A helical minibinder against a methyltransferase DNA binding domain

A protein surface that mixes charged and aromatic side chains poses a chemical problem: a binder must cover the nonpolar parts without stripping water from charges that it cannot pair. Here that surface is formed by helices and a loop of the methylated-DNA-[protein]-cysteine S-methyltransferase DNA binding domain-containing protein from Planctomycetota.

The target sequence is MSVASTRAQAIAEILWELKKAEKLATLTSIANRAGFAPGTNGRTVATSLKTVRRDWPHLQWWRAVADNGQIDEEQKSYLAEAGFELEPAEDGGAVIESFASQLMLWDEPSDSGD

The starting design, an 82-residue helical minibinder, is NKKEEEKEREIEQDIKLLVHMLRRYHNNPNNPELKELIIELIIDILREAGDPESWESVFRKIADRLDPEVREIFERLIAEVQ

Modelled complex:
């Protein structure tokens, strides 16, 4: 099994987890959860999403969002259809309202303690 | 038929994901979060398959892809679902 295939399977599992939680995740946080280096702004996840969309087209790839919360035009329609509140942007994209509150919390070692 | 083929494809892809998750759970069974995700995926697969007649075919497809040790775990988790 290639490294790219292993990454794609890990991302698919995370997307399933996000679907059940009804949450989003930044590309960087997905890489960290999956156990591989995120690269600049989660580029390694963005690259692997091509494979994920090919091999698991029914999974909600659009729950993997840019680290800054900016949403491109393709992704916007999926997020709106799922009920996320978006502020339209001039470029045809959007910004997620209350972005931090929409993000999945994976591990809670120090925060759950306090 | 197009809808039926698409549903079968989705079930096959979910089975592949389930097999991967079951193998991970076998290697690290002290992971209750993963166990819950596995159970939920099993339920969703059964819901997609529909009738109990289809469930037996799905269980066989899953079991056939598993080593005996992992298959035992899968059968135990199925009992929790029912």
């Amino acid at each position: 099994m290639s490294v790219a295939s292993t990454r794609a399977q890990a991302i698919a599992e995370i997307l399933w987890e996000l679907k059940k939680a009804e949450k989003l995740a930044t590309l960087t946080s997905i890489a960290n959860r999956a156990g591989f280096a995120p690269g600049t702004n989660g580029r390694t996840v963005a690259t692997s999403l091509k494979t994920v969309r090919r091999d698991w087209p029914h999974l909600q790839w659009w729950r993997a969002v840019a680290d800054n919360g900016q949403i491109d035009e393709e992704q916007k329609s999926y997020l709106a259809e799922a009920g996320f509140e978006l502020e339209p942007a001039e470029d045809g994209g959007a910004v997620i309202e209350s972005f931090a509150s929409q993000l999945m919390l994976w591990d809670e070692p120090s925060d759950s303690g306090d | 038929n197009k809808k039926e083929e698409e549903k079968e494809r989705e079930i096959e892809q979910d089975i592949k994901l389930l097999v991967h998750m079951l193998r991970r759970y076998h290697n690290n069974p002290n992971n209750p979060e993963l166990k819950e995700l596995i159970i939920e995926l099993i339920i969703d697969i059964l819901r997609e398959a529909g009738d109990p007649e289809s469930w037996e075919s799905v269980f066989r497809k899953i079991a056939d892809r598993l080593d005996p040790e992992v298959r035992e775990i899968f059968e135990r988790l199925i009992a929790e679902v029912q």

All structures and effects described here come from computation, and none has been measured. Each step mutates the reference, meaning the best design so far, and is compared with it. The first reference is the starting design, which has no reliably modelled position on the target.

Step 1 combines M21->Y in the binder's first helix with L41->I in its second, and the pair is predicted to weaken binding. One mutation introduces an aromatic ring and the other a branch next to the backbone. Neither design docks with confidence, so contacts cannot explain the result, and both mutations are dropped.

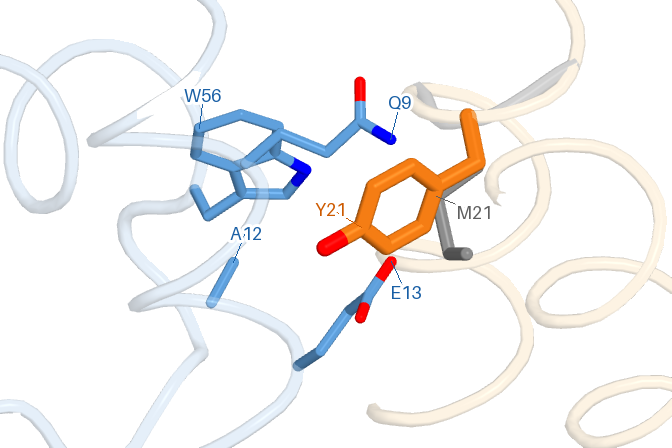
M21->Y near target Q9, A12, E13 and W56, with the old binder laid onto the new pose; close-ups show the old side chain in gray, the new one in orange and target residues in blue. The close-ups each come from a single predicted structure, whose polar contacts are dashed; the discussion ignores those that don't recur across predictions.

In step 2, R24->L in the first helix is predicted to weaken binding. It trades a positive charge for a hydrocarbon side chain, but the placement remains too uncertain to identify a lost partner. The binder keeps R24.

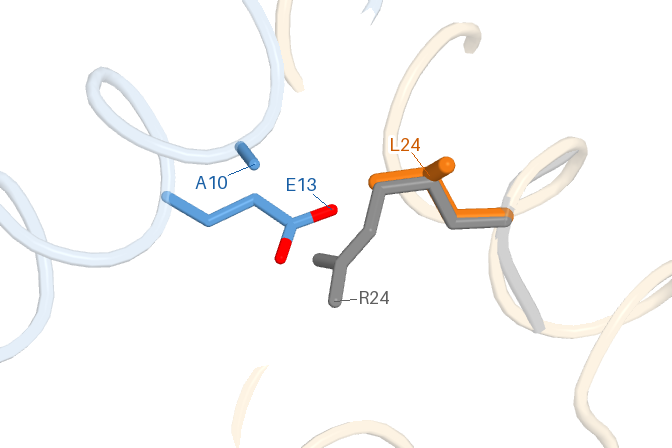
R24->L near target A10 and E13, with the old binder laid onto the new pose.

Step 3 tries L17->E in the same helix, and weaker binding is predicted. A carboxylate is costly to bury where a leucine might fit, although without a dependable pose this explanation is only a conjecture.

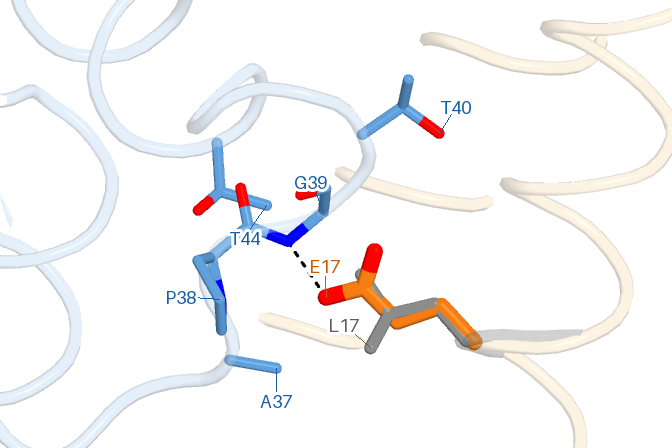
L17->E near target A37, P38, G39, T40 and T44, with the old binder laid onto the new pose.

Step 4 makes the same exchange in the second helix, L37->E, which is also predicted to weaken binding. There are still no trustworthy contacts to interpret, and the starting design remains the reference.

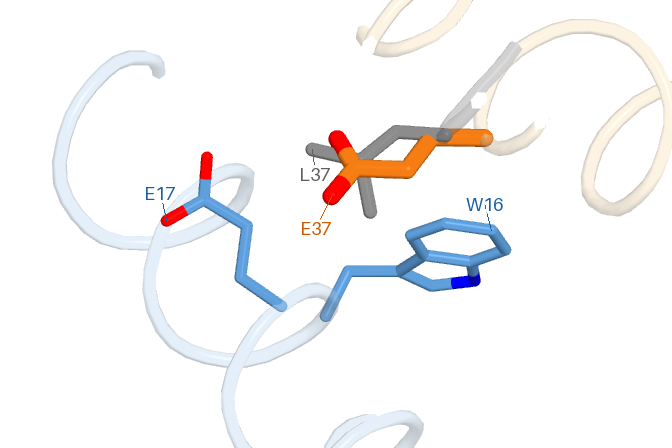
L37->E, shown with target W16 and E17.

M21->R, in step 5, is predicted to strengthen binding. The binder now has a credible pose, in which its R21 hydrogen bonds to the backbone of target E13 and lies against target E13 and W16. Arginine plausibly suits this acidic, aromatic patch because it combines a long aliphatic stem with a positive tip that donates hydrogen bonds. This variant becomes the reference.

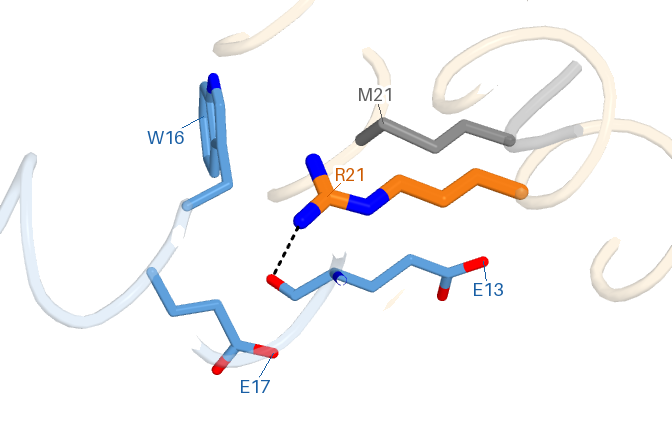
M21->R, shown with target E13, W16 and E17.

Step 6 introduces Q13->H in the first helix, and binding is predicted to weaken. In the reference, binder Q13 rests on H58 in the target's loop and hydrogen bonds to it. With histidine the pose becomes uncertain, perhaps because a rigid ring is harder to accommodate there than a flexible amide.

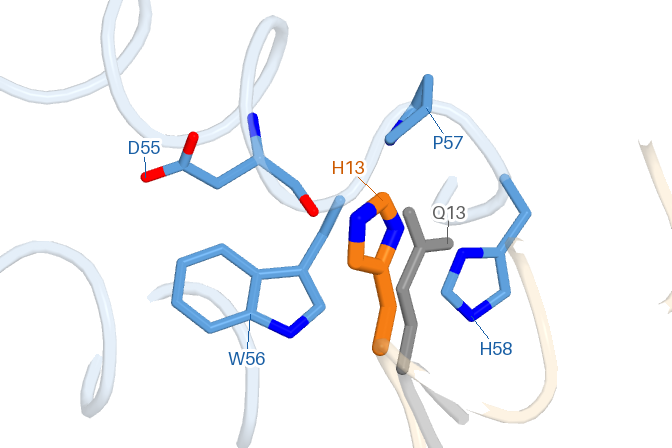
Q13->H, shown with target D55, W56, P57 and H58.

At the same position, step 7 tests Q13->N, which is predicted to weaken binding. The shorter amide leaves target H58 and hydrogen bonds to the backbone of target D55. The residue also packs against target W56 and hydrogen bonds to it through its own backbone. Meanwhile binder L17 loses touch with target W16, so the new interactions may not repay those surrendered. Glutamine stays.

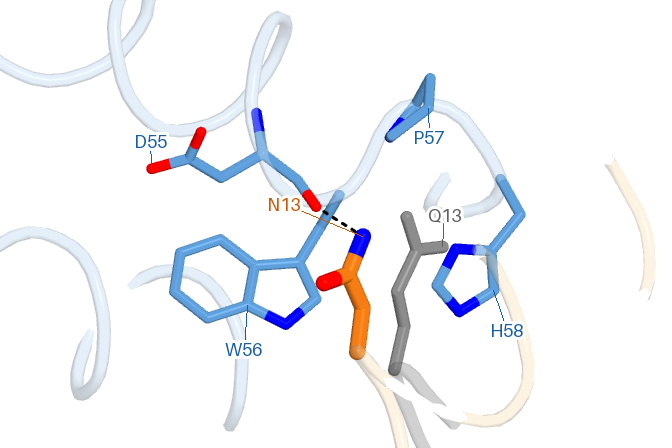
Q13->N, shown with target D55, W56, P57 and H58.

Step 8 pairs L17->V with E40->R, and together they are predicted to weaken binding greatly. In the reference, binder L17 sits against target A12, E13 and W16, while binder E40, in the second helix, also leans on that tryptophan. The variant cannot be placed with confidence. Shortening the leucine and reversing the charge could each disturb this packing, and their effects cannot be separated.

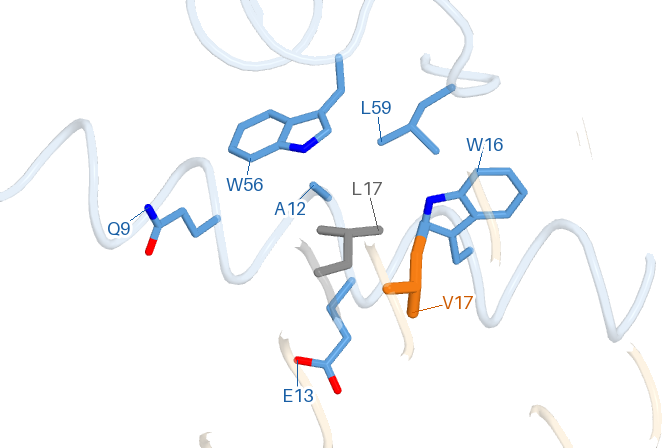
L17->V, shown with target Q9, A12, E13, W16, W56 and L59.

For E33->N in the second helix, step 9, the prediction is weaker binding. Binder E33 forms a salt bridge with target R33 but also lies near the like charge of target E17. Neutral asparagine removes both interactions and merely grazes target D107, while binder Q13 gains contact with target D55 and W56. In this design the attraction seems to be worth more than relief from the repulsion, and E33 is retained.

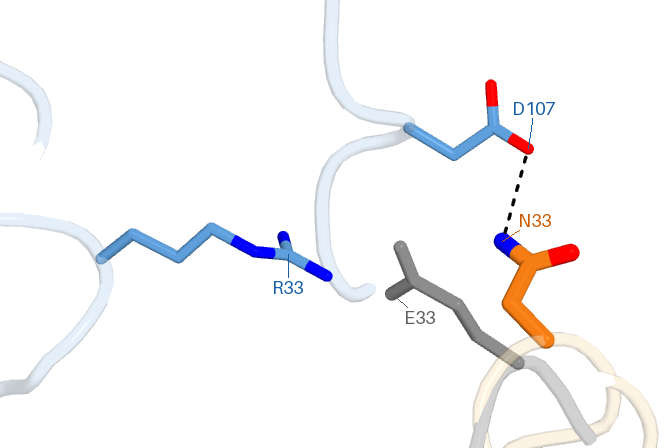
E33->N, shown with target R33 and D107.

Step 10 makes E10->L in the first helix and is predicted to weaken binding. Binder E10 lies against target H58, whereas the leucine variant has no settled pose. The polar imidazole may prefer a carboxylate neighbour, though the modelled contact is only packing.

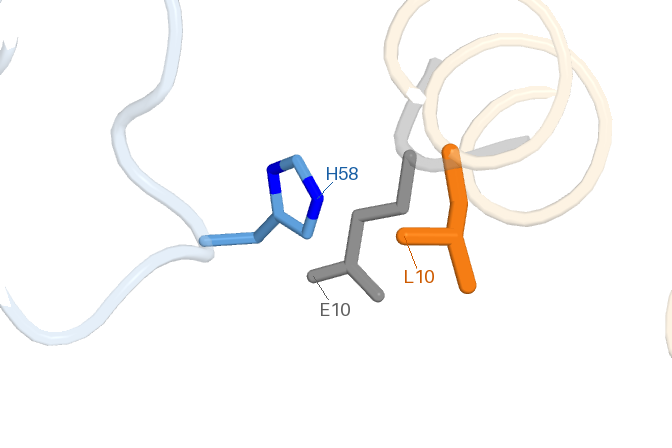
E10->L, shown with target H58.

In step 11, L17->F accompanies E33->N, and much weaker binding is predicted. The binder loses its defined placement, leaving no assurance of the leucine's packing on target A12, E13 and W16 or of the salt bridge to target R33. Since E33->N alone costs less, the phenylalanine probably adds to the damage, perhaps through crowding.

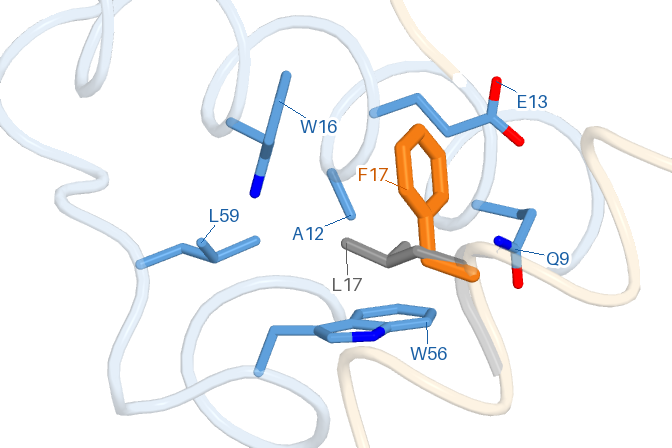
L17->F near target Q9, A12, E13, W16, W56 and L59, with the variant laid onto the earlier design's pose.

H20->D in the first helix, step 12, is predicted to weaken binding sharply. Binder H20 covers target Q9 and E13 and hydrogen bonds to the latter. Aspartate offers less surface and would bring a negative charge up to that glutamate, which may be why the variant has no reliable pose. The M21->R design remains the reference.

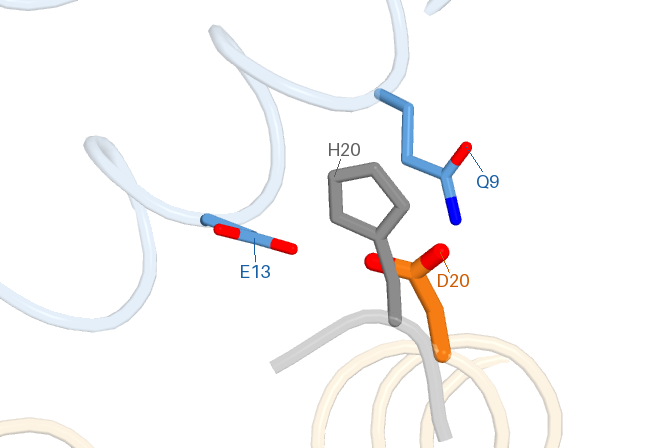
H20->D, shown with target Q9 and E13.

Step 13 tries Q13->A, which is predicted to strengthen binding. The residue gives up its hydrogen bond and packing with target H58, and instead nestles against target W56 and hydrogen bonds to it through the binder's backbone. Asparagine reaches W56 in the same way yet fares worse, so these contacts are not the whole explanation. A methyl group may allow the close approach with no polar side chain to accommodate and without pulling binder L17 off target W16. The alanine is carried forward.

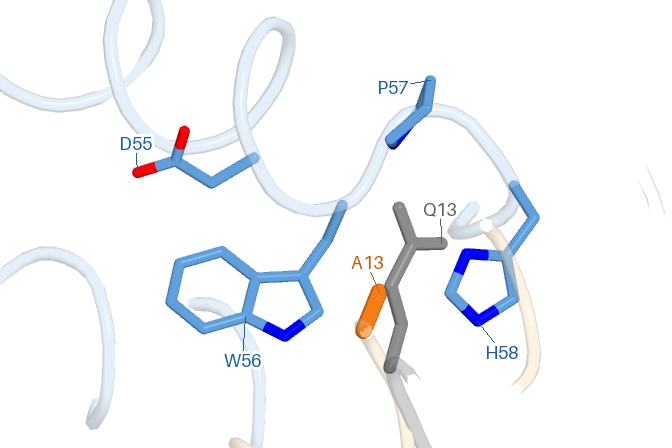
Q13->A, shown with target D55, W56, P57 and H58.

Step 14 combines R21->M, which restores the starting residue, with W55->Q in the binder's third helix, and the pair is predicted to strengthen binding greatly. Methionine keeps the packing on target E13 and W16 but gives up the arginine's hydrogen bond to the E13 backbone and the salt bridge it has by now formed with that residue. Binder position 55 has no persistent contact with the target before or after.

The interface also rearranges. Binder L37 gains a backbone hydrogen bond to target W16, and binder L37 and E40 both settle against target K20. Binder L17 and E40 leave target W16, and binder E33 loses its salt bridge to target R33. A better seating of the second helix may underlie the gain, but neither mutation can be credited alone, particularly as arginine outperforms methionine in step 5. Both enter the reference.

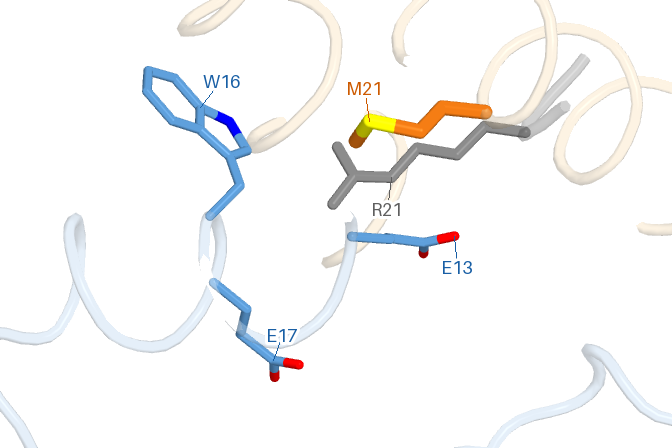
R21->M, shown with target E13, W16 and E17.

In step 15, L17->I is predicted to weaken binding greatly. Isoleucine keeps the leucine's contacts with target A12 and E13 and adds target W56. Around target W16, however, binder L37 loses its backbone hydrogen bond and binder D44 its packing, while binder E40 moves back in. Moving the branch closer to the backbone apparently shifts how the helices sit, so shape seems to matter here as well as hydrophobicity. Leucine is kept.

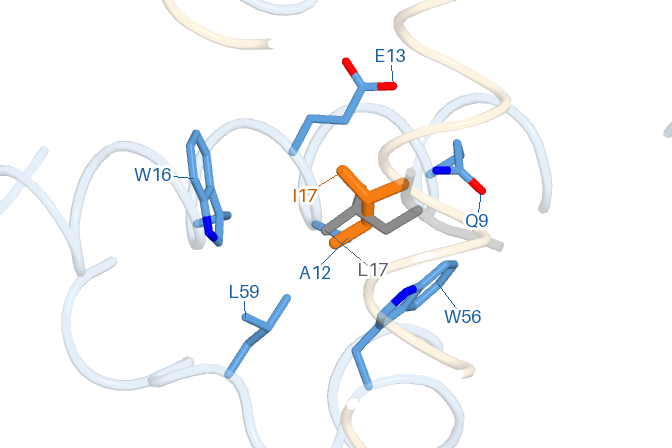
L17->I, shown with target Q9, A12, E13, W16, W56 and L59.

Step 16 introduces H20->Y, and stronger binding is predicted. Tyrosine forgoes the histidine's hydrogen bond to target E13, keeps the packing on target Q9 and E13, and extends to target A10. Taken with the aspartate result, this suggests that a broad, uncharged ring over the target helix counts for more than that hydrogen bond. The mutation is adopted.

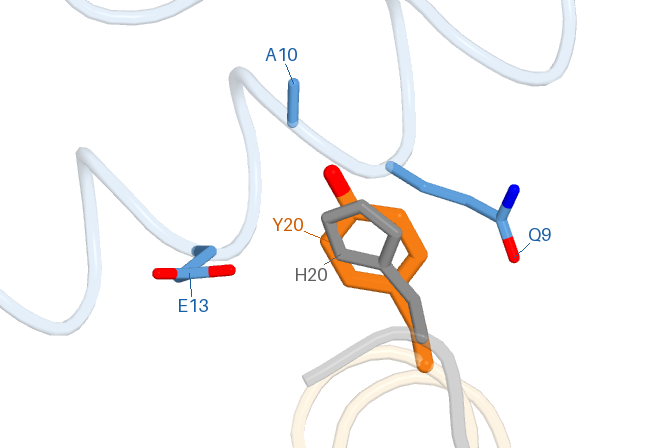
H20->Y, shown with target Q9, A10 and E13.

The design from step 16 is the best overall, with a confidently modelled interface and far stronger predicted binding than the start. It differs from the start by Q13->A, H20->Y and W55->Q, position 21 having returned to methionine.

Its sequence is NKKEEEKEREIEADIKLLVYMLRRYHNNPNNPELKELIIELIIDILREAGDPESQESVFRKIADRLDPEVREIFERLIAEVQ

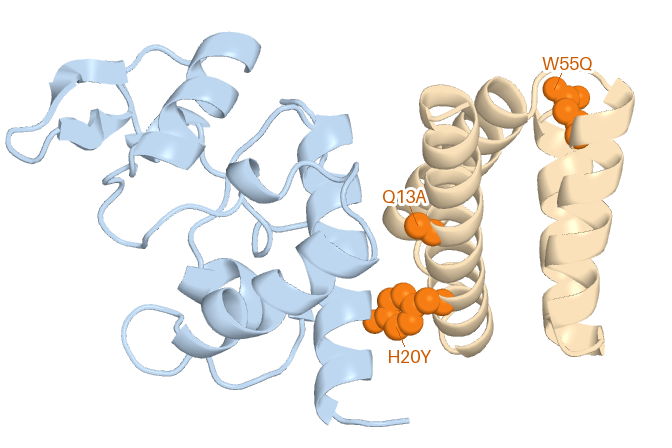
The final complex, with the target in pale blue, the binder in pale orange and the side chains that differ from the start as orange spheres.

Against this target, the predictions favor a binder whose first helix spans a target helix and the neighbouring loop. At the loop, binder E10 and D14 meet target H58, the aspartate with a hydrogen bond, and a small alanine at binder position 13 fits against target W56. Along the target helix, the preferred residues are leucine at binder position 17, over target A12 and E13, and tyrosine at position 20, over target Q9, A10 and E13. Binder M21 packs against target E13, and binder R24 pairs with its charge. Methionine is favored over arginine only in the design that also carries A13 and Q55.

The second helix completes the modelled interface. Binder L37, L41 and D44 gather around target W16, with L37 also supplying a backbone hydrogen bond and touching target E17 and K20, while binder E40 forms a salt bridge with target K20. Binder D14 and D44 are never varied, and L41 and E40 only in pairs, so their roles rest mainly on the structure. Binder E33 still lies beside the like charge of target E17, although neutralizing it does not help in the earlier design where this is tried.

The predictions argue against acidic residues at binder positions 17, 20 and 37, leucine at 10 or 24, and histidine or asparagine at 13. Even isoleucine is a poor substitute at 17. They favor close, well-shaped packing, with charges placed beside opposite charges, and sometimes reward it at the expense of a side-chain hydrogen bond.